# Tuning a helical minibinder against a Campylobacter concisus repeat protein

The starting design is a 67-residue minibinder that lays its second and third helices against a tetratricopeptide repeat protein from Campylobacter concisus. The target sequence may represent just one domain.

Target: MKKILPFLAPICLFASSCDELVQKSVNEFYKSDRNLERAINLAEQATQACLKAGNTEQAITSLINGASICMVNKEPQKALELSKRALELAANVSDKLLLARSYQNIGAAEKILGKYDEALANFQEAQKIYDTNSNTPMRDELLCIKSIGSTYYMKNDFAKAYENHILALNLLDITPDLSNNELVNRDR

Starting binder: SRARILARLIEEIRSIPDSPSGRRRRERLAFGALALAPAFLMDAESEEEREELRKAYDEIESFVDDL

Predicted structure:
């Protein structure tokens, strides 16, 4: 009788600490009674665990998530640092969405810090990647265009703020509603 | 007043039920409001109106960010 199979089954089902920590960080952020400092700490632990495991793409994801949580927690300087680490790692991976999201998070942190011209440059780098990547989720592109419009609003360039928010609205109107499988509805 | 138009739009957005079609309509109105406020600011004639329009924009943007 081959008794080797019982020893292999538990190994095949074990989740890595990298994946578990990424999920715990996300779960903490979306709870109604969330603790943002705990969610950031979990994202940092996830980053270290993922790097140790050689899972660079998950490490980048955890840095991006951690930076986003830092911005919600009013820590834009820390968000900028995490996002720059994500950009550094993302330059060497094939998943272009991670690169674009890193640029977008840098821009978001810079906007909060009042560095509007730098923010626009980084949002535009993200936009270039989104425009040329067929796998871009509509939500990523929509948020990027909205962020550009909001940055122009902060600069009192209301004409360009208007132009970008109209562009975002048009993108939203042509995107299928997957929940109801409805096509573009121009109900204004 | 144009700030009042935005205030009524915010009220309408808040009254939309939390359903799949309601979420889509809420998104559409919120992004439309984000565009309208800068358009009104380009043509605002008083600092009081600008302050009211900026307050409305900031509230709408906060709402969009929570979607």
């Amino acid at each position: 009788m081959k008794k080797i199979l019982p020893f292999l089954a538990p190994i095949c089902l074990f989740a890595s600490s990298c994946d578990e920590l990424v999920q715990k960080s996300v779960n903490e952020f979306y709870k109604s009674d969330r603790n943002l400092e705990r969610a950031i700490n979990l994202a940092e632990q996830a980053t270290q665990a993922c790097l140790k495991a050689g899972n660079t793409e998950q490490a980048i994801t955890s840095l991006i998530n951690g930076a986003s949580i830092c911005m919600v927690n009013k820590e834009p300087q820390k968000a900028l640092e995490l996002s720059k680490r994500a950009l550094e790692l993302a330059a060497n991976v094939s998943d272009k969405l991670l690169l674009a999201r890193s640029y977008q998070n840098i821009g978001a942190a810079e906007k909060i810090l009042g560095k509007y011209d730098e923010a626009l440059a980084n949002f535009q780098e993200a936009q270039k990647i989104y425009d040329t990547n067929s796998n871009t989720p509509m939500r990523d592109e929509l948020l990027c265009i909205k962020s550009i419009g909001s940055t122009y609003y902060m600069k009192n360039d209301f004409a360009k703020a208007y132009e970008n928010h109209i562009l975002a609205l048009n993108l939203l109107d042509i995107t299928p509603d997957l929940s109801n499988n409805e096509l573009v509805n121009r109900d204004r | 007043s144009r700030a009042r138009i935005l205030a009524r739009l915010i009220e309408e957005i808040r009254s939309i039920p939390d359903s799949p079609s309601g979420r889509r309509r809420r998104e559409r109105l919120a992004f439309g409001a984000l565009a309208l406020a800068p358009a009104f600011l380009m043509d605002a004639e008083s600092e009081e109106e600008r302050e009211e329009l900026r307050k409305a924009y900031d509230e709408i943007e906060s709402f969009v960010d929570d979607l």

Every structure and binding outcome here comes from prediction, and none has been measured. Residues numbered above 100 belong to the target, and all mutations are in the binder.

Helix 2 supplies the hydrophobic face. Its F31 sits among target L142, K146, A168 and L172, while L34, A35, P38, A39, L41 and M42 cover an aromatic patch built around target Y153, F158, Y162 and H165. Helix 3 is more polar: R54, Y57 and D58 gather around target Y153, and E61 and D65 pair with target K146.

## Round 1: Y57L and D58M

Binder Y57 hydrogen-bonds to target S150 and H165 and leans on Y153, which also hydrogen-bonds to D58. With both replaced by nonpolar residues, the variant scores far below the starting design.

No reliable bound arrangement emerges. Neither new side chain can reproduce those hydrogen bonds, a plausible cause, though the two effects cannot be separated.

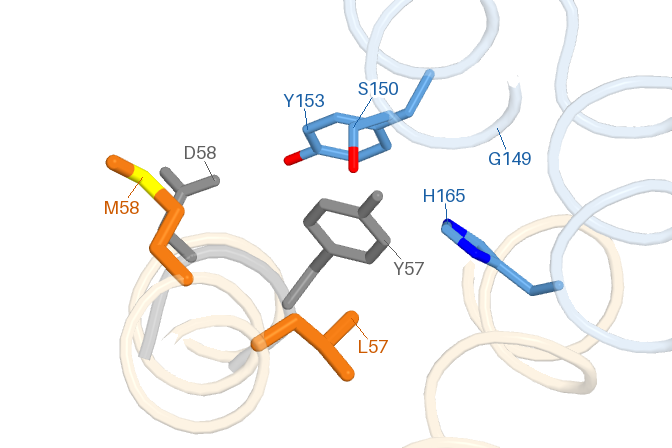
Y57L and D58M overlaid on the earlier pose near target S150, Y153 and H165, with old side chains gray, new ones orange and target residues blue. Dashes in these pictures mark polar contacts in a single prediction; the description keeps to bonds found in a majority of the models.

## Round 2: R28L and R54E

R28 forms a salt bridge with target D173, while R54 holds Y153 through packing and a backbone hydrogen bond and also bonds to N156. Predicted affinity is far lower after this pair.

The binder cannot be placed with confidence. Swapping a long cation for a shorter anion beside Y153 may be the bigger disturbance, but there are no dependable contacts to check.

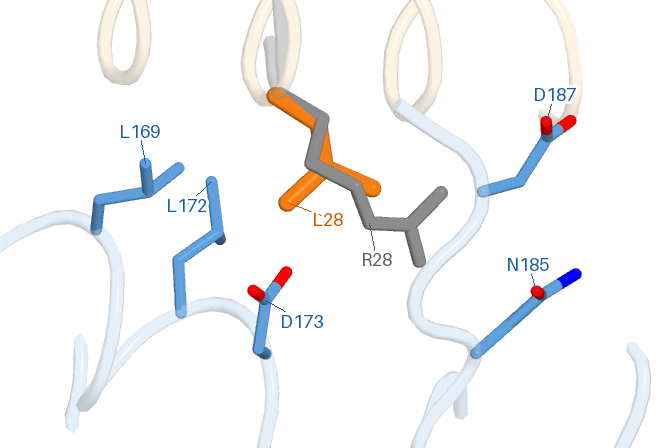
R28L overlaid on the earlier pose, beside target L169, L172 and D173.

## Round 3: R28H and L41F

Histidine replaces the arginine paired with target D173, and phenylalanine replaces the leucine resting against Y153 and F158. The combination is predicted to impair binding severely.

H28 hydrogen-bonds to D173 and touches L169 and L172, and F41 keeps both aromatic neighbors. However, binder M42 loses A159 and Y162, and F31 loses L142. The larger ring at 41 may keep helix 2 from settling.

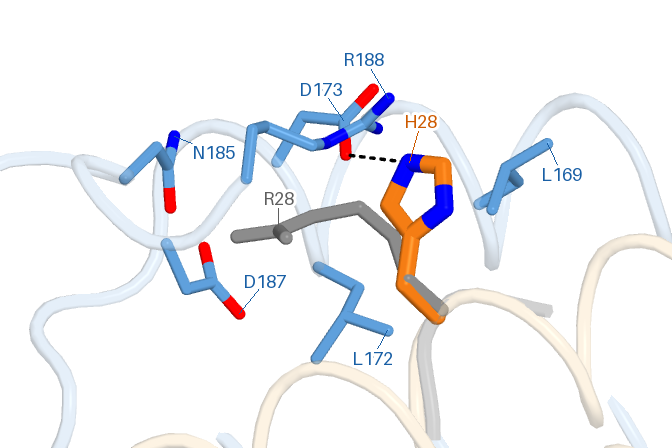
R28H with target L169, L172 and D173.

## Round 4: R28I and E61I

Two charged residues become isoleucine: R28, the partner of target D173, and E61, which forms salt bridges with K111 and K146 and a hydrogen bond with S150. The variant scores about level with the running best and is not kept.

I28 only grazes target L169, L172 and L183, while I61 lies against K146. Those salt bridges appear dispensable, at least with this nonpolar contact in their place. Binder Y57 also loses its bond to S150 without evident cost.

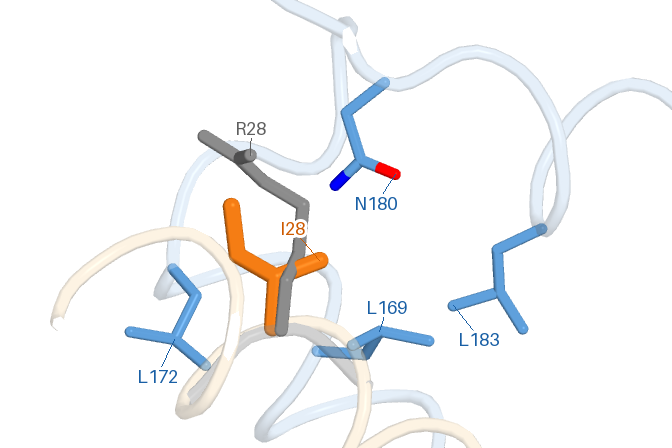
R28I near target L169, L172 and L183, with the old binder overlaid on the new pose.

## Round 5: A39I and E61A

A39, which touches target Y162, grows a branched side chain, while E61 gives up the carboxylate that engages K111, K146 and S150. This design scores far below the running best.

The binder shifts. I39 still meets Y162, but M42 no longer does, and A61 hardly reaches K146. Since isoleucine was tolerated at 61, lost charge alone is an unlikely explanation. Lost bulk there, or branching at 39, could be responsible.

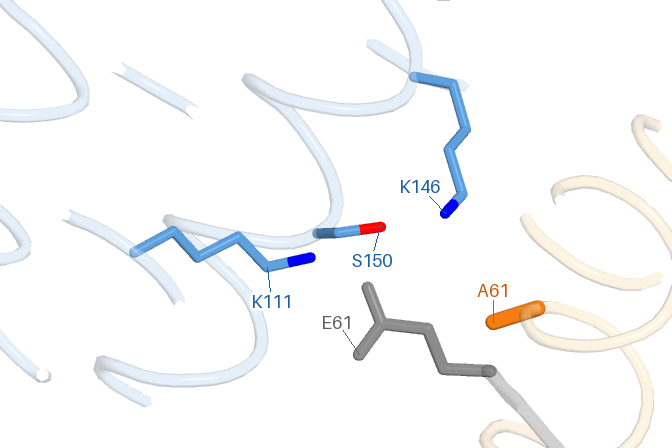
E61A with target K111, K146 and S150.

## Round 6: P38L and Y57W

P38 nestles among target F158, A161 and Y162, and Y57 links S150, H165 and Y153. Enlarging both leaves predicted affinity much lower.

L38 adds a contact with H165, and W57 lies against S150 and Y153 without the tyrosine's hydrogen bonds. Binder L34, A35 and L41 each lose a contact, suggesting that the extra bulk props the surfaces apart.

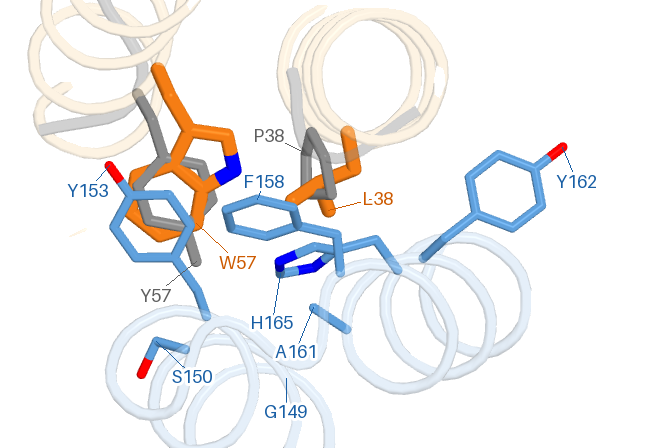
P38L and Y57W among target S150, Y153, F158, A161, Y162 and H165.

## Round 7: L41I and E61P

L41, against target Y153 and F158, becomes its isomer, and proline replaces the glutamate serving K111, K146 and S150. The result scores below the running best.

I41 keeps both neighbors, but P61 makes no lasting contact, the binder moves, and R54 lets go of Y153. Proline lacks the backbone NH that a helix uses for hydrogen bonding, so it may distort helix 3.

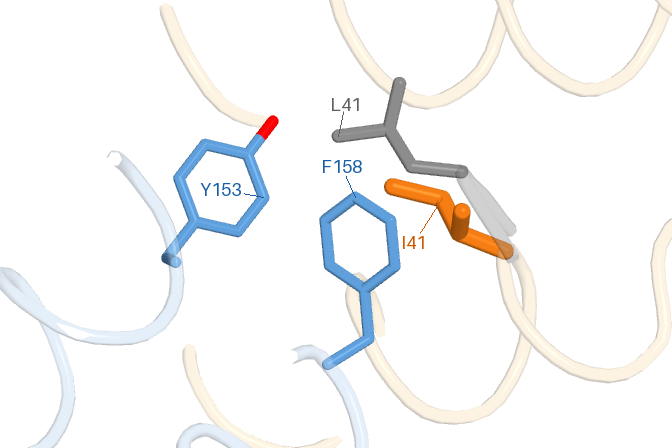
L41I beside target Y153 and F158.

## Round 8: P20N and L41F

P20 only brushes target N180, whereas L41 sits against Y153 and F158. These mutations are predicted to impair binding greatly.

N20 meets target V184 in a shifted pose, and F41 retains the leucine's partners. As in round 3, M42 loses A159 and Y162 and F31 loses L142. The same losses with a different companion mutation point toward phenylalanine being too bulky at 41.

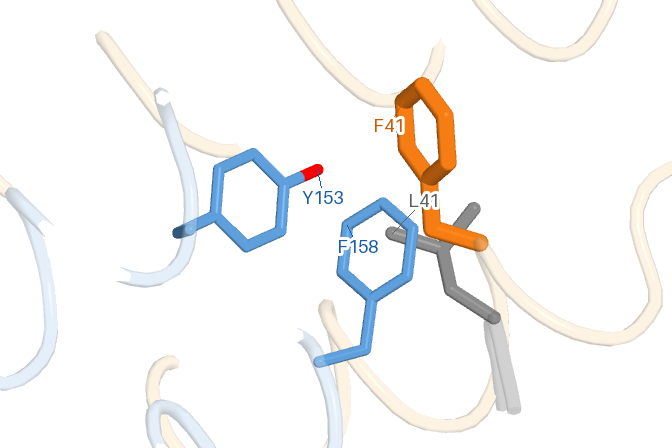
L41F beside target Y153 and F158.

## Round 9: M42T and D58N

M42 spans target F158, A159 and Y162, and D58 hydrogen-bonds to Y153. With threonine and asparagine in their places, predicted affinity is lower.

T42 scarcely reaches F158, N58 scarcely reaches Y153, and binder R54 loses its hold on Y153 too. Threonine is probably too short to cover the patch, and a neutral amide may be a poorer partner for the tyrosine than a carboxylate.

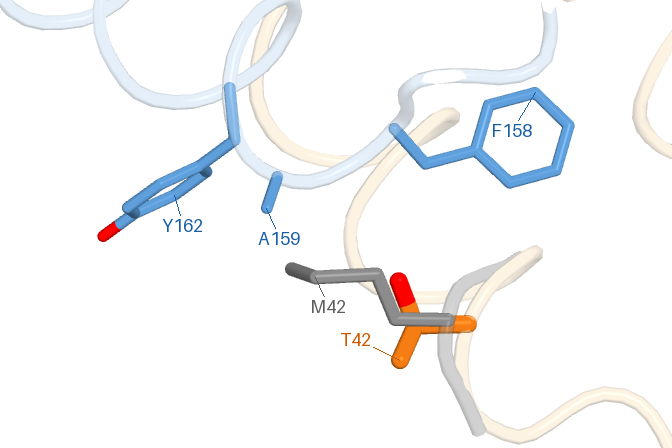
M42T with target F158, A159 and Y162.

## Round 10: S15A and Y57H

S15, on helix 1, has no stable contact with the target, while Y57 engages S150, Y153 and H165. The pair scores far below the running best.

A15 stays out of the interface. H57 touches Y153 but makes neither hydrogen bond, and the binder shifts, breaking R28's salt bridge to D173. The shorter ring at 57 is the likelier cause, though an effect of S15A on the fold remains possible.

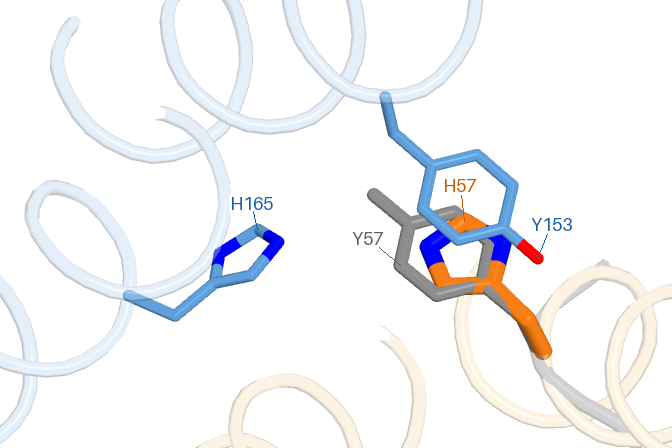
Y57H near target Y153 and H165, with the old binder overlaid on the new pose.

## Round 11: R24G and E27L

R24 hydrogen-bonds to the backbone of target L172, and E27 forms a salt bridge with R139. Predicted affinity is essentially unchanged, so the starting design stays the running best.

G24 lightly brushes target D177, and L27 settles against L172. Either these polar contacts at the edge contribute little, or the new leucine contact offsets their loss.

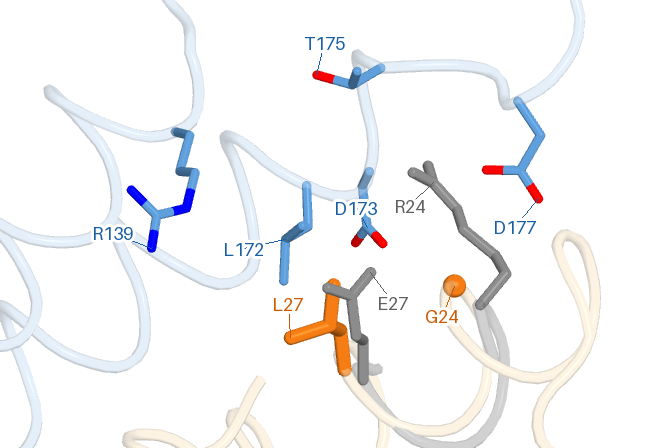
R24G and E27L near target R139, L172 and D177.

## Round 12: E27D and Y57L

The acid paired with target R139 is shortened, and leucine replaces the tyrosine that contacts S150, Y153 and H165. Predicted affinity falls steeply.

No trustworthy pose is found, just as in round 1. Y57L is common to both, which suggests that an aliphatic side chain cannot stand in for this ring and its hydroxyl.

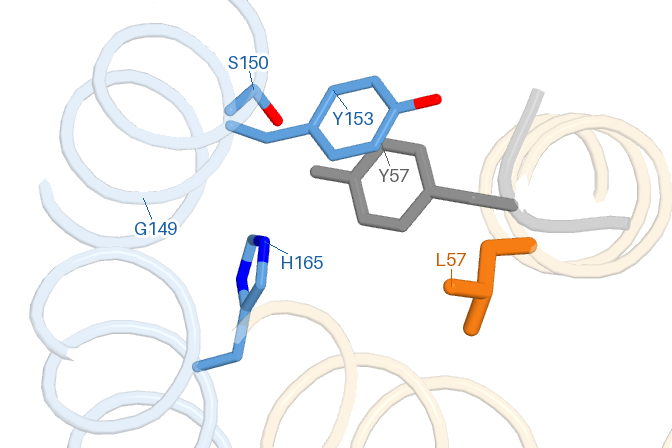
Y57L overlaid on the earlier pose, near target S150, Y153 and H165.

## Round 13: A39Y and D58Y

Tyrosine replaces both A39, which touches target Y162, and D58, which hydrogen-bonds to Y153. The variant scores far below the running best.

Y39 still contacts Y162, but Y58 finds no steady partner, and R54 comes off Y153 as the binder shifts. Disruption around Y153 is a reasonable explanation, although the added bulk at 39 may contribute.

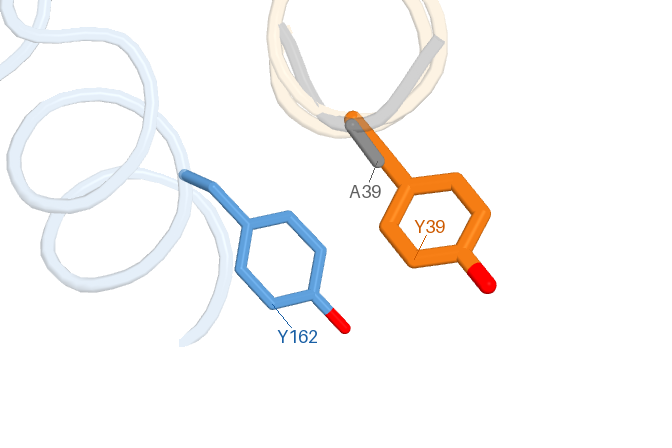
A39Y beside target Y162.

## Round 14: G22H and P38A

G22 has no consistent target contact, while P38 lies among target F158, A161 and Y162. Together these mutations are predicted to improve binding, and both carry forward into a new running best.

H22 stays clear of the target, and A38 keeps A161 and Y162. Binder V64 gains contact with K146, but several poorer variants did that too. The contacts explain little here. Replacing a glycine and a proline may instead stabilize helix 2, with alanine still small enough to fit.

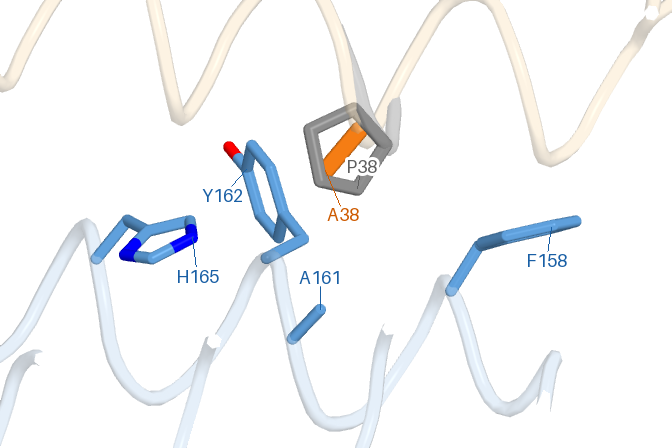
P38A among target F158, A161, Y162 and H165.

## Round 15: A39F and D58E

On this new background, A39 beside target Y162 becomes aromatic, and the acid bonded to Y153 grows by one carbon. The design scores about the same as the running best, and neither mutation is kept.

F39 rests on Y162. E58 keeps the hydrogen bond to Y153 and packs against it, though R54 loses its backbone bond there. So a ring can fit at 39 in this setting, and retaining the carboxylate probably makes the change at 58 tolerable.

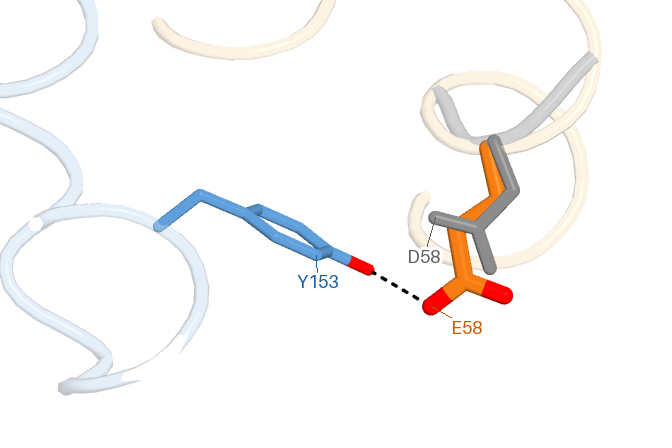
D58E beside target Y153.

## Round 16: A33G and V64T

A33 makes no steady target contact, and V64 now lies against target K146. Predicted affinity is higher with this pair, which joins the running best.

G33 remains outside the interface. T64 keeps the packing and adds two hydrogen bonds to K146, one involving backbone, while E61 loses its salt bridge to that lysine. Binder Y57 gains packing against H165, and R23 and R24 come near R139 despite their like charges. Threonine offers valine's shape plus a hydroxyl, a plausible source of the gain, although A33G may share the credit.

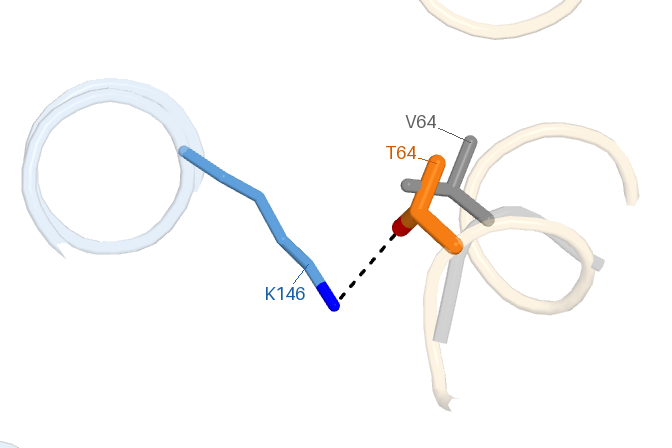
V64T beside target K146.

## What this target wants from a binder

The best design carries G22H, A33G, P38A and V64T. It scores far above the start, and its interface is confidently predicted.

Final binder: SRARILARLIEEIRSIPDSPSHRRRRERLAFGGLALAAAFLMDAESEEEREELRKAYDEIESFTDDL

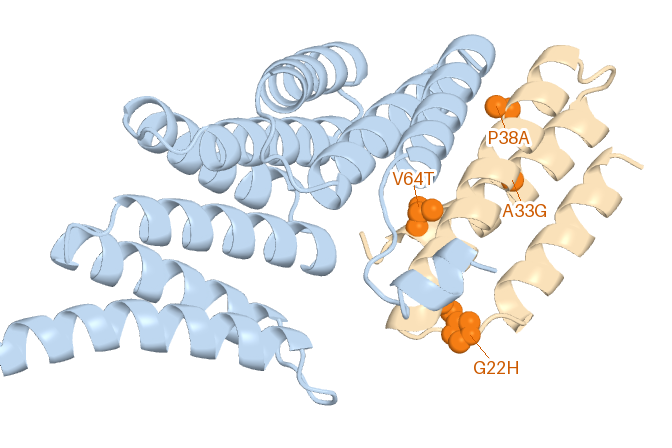
The final complex, with the target pale blue, the binder pale orange and the side chains that differ from the start as orange spheres.

The predictions favor a closely fitting hydrophobic helix across the target's aromatic patch. That means F31 beside target L142 and L172, a small residue at 38 against A161 and Y162, leucine at 41, and methionine's reach at 42. On helix 3, they favor R54, tyrosine at 57 and an acid at 58 around target Y153, with the tyrosine also bonding to H165. Target K146 is best served by packing along its side chain plus polar partners, as T64 and D65 provide.

The charges at binder 24, 27, 28 and 61 look more negotiable. The predictions disfavor replacing Y57, putting phenylalanine at 41, shortening M42, removing the acid at 58, and placing proline at 61. Because every mutation came with a companion, the firmest lessons are the recurring ones: keep Y57, L41 and a carboxylate at 58.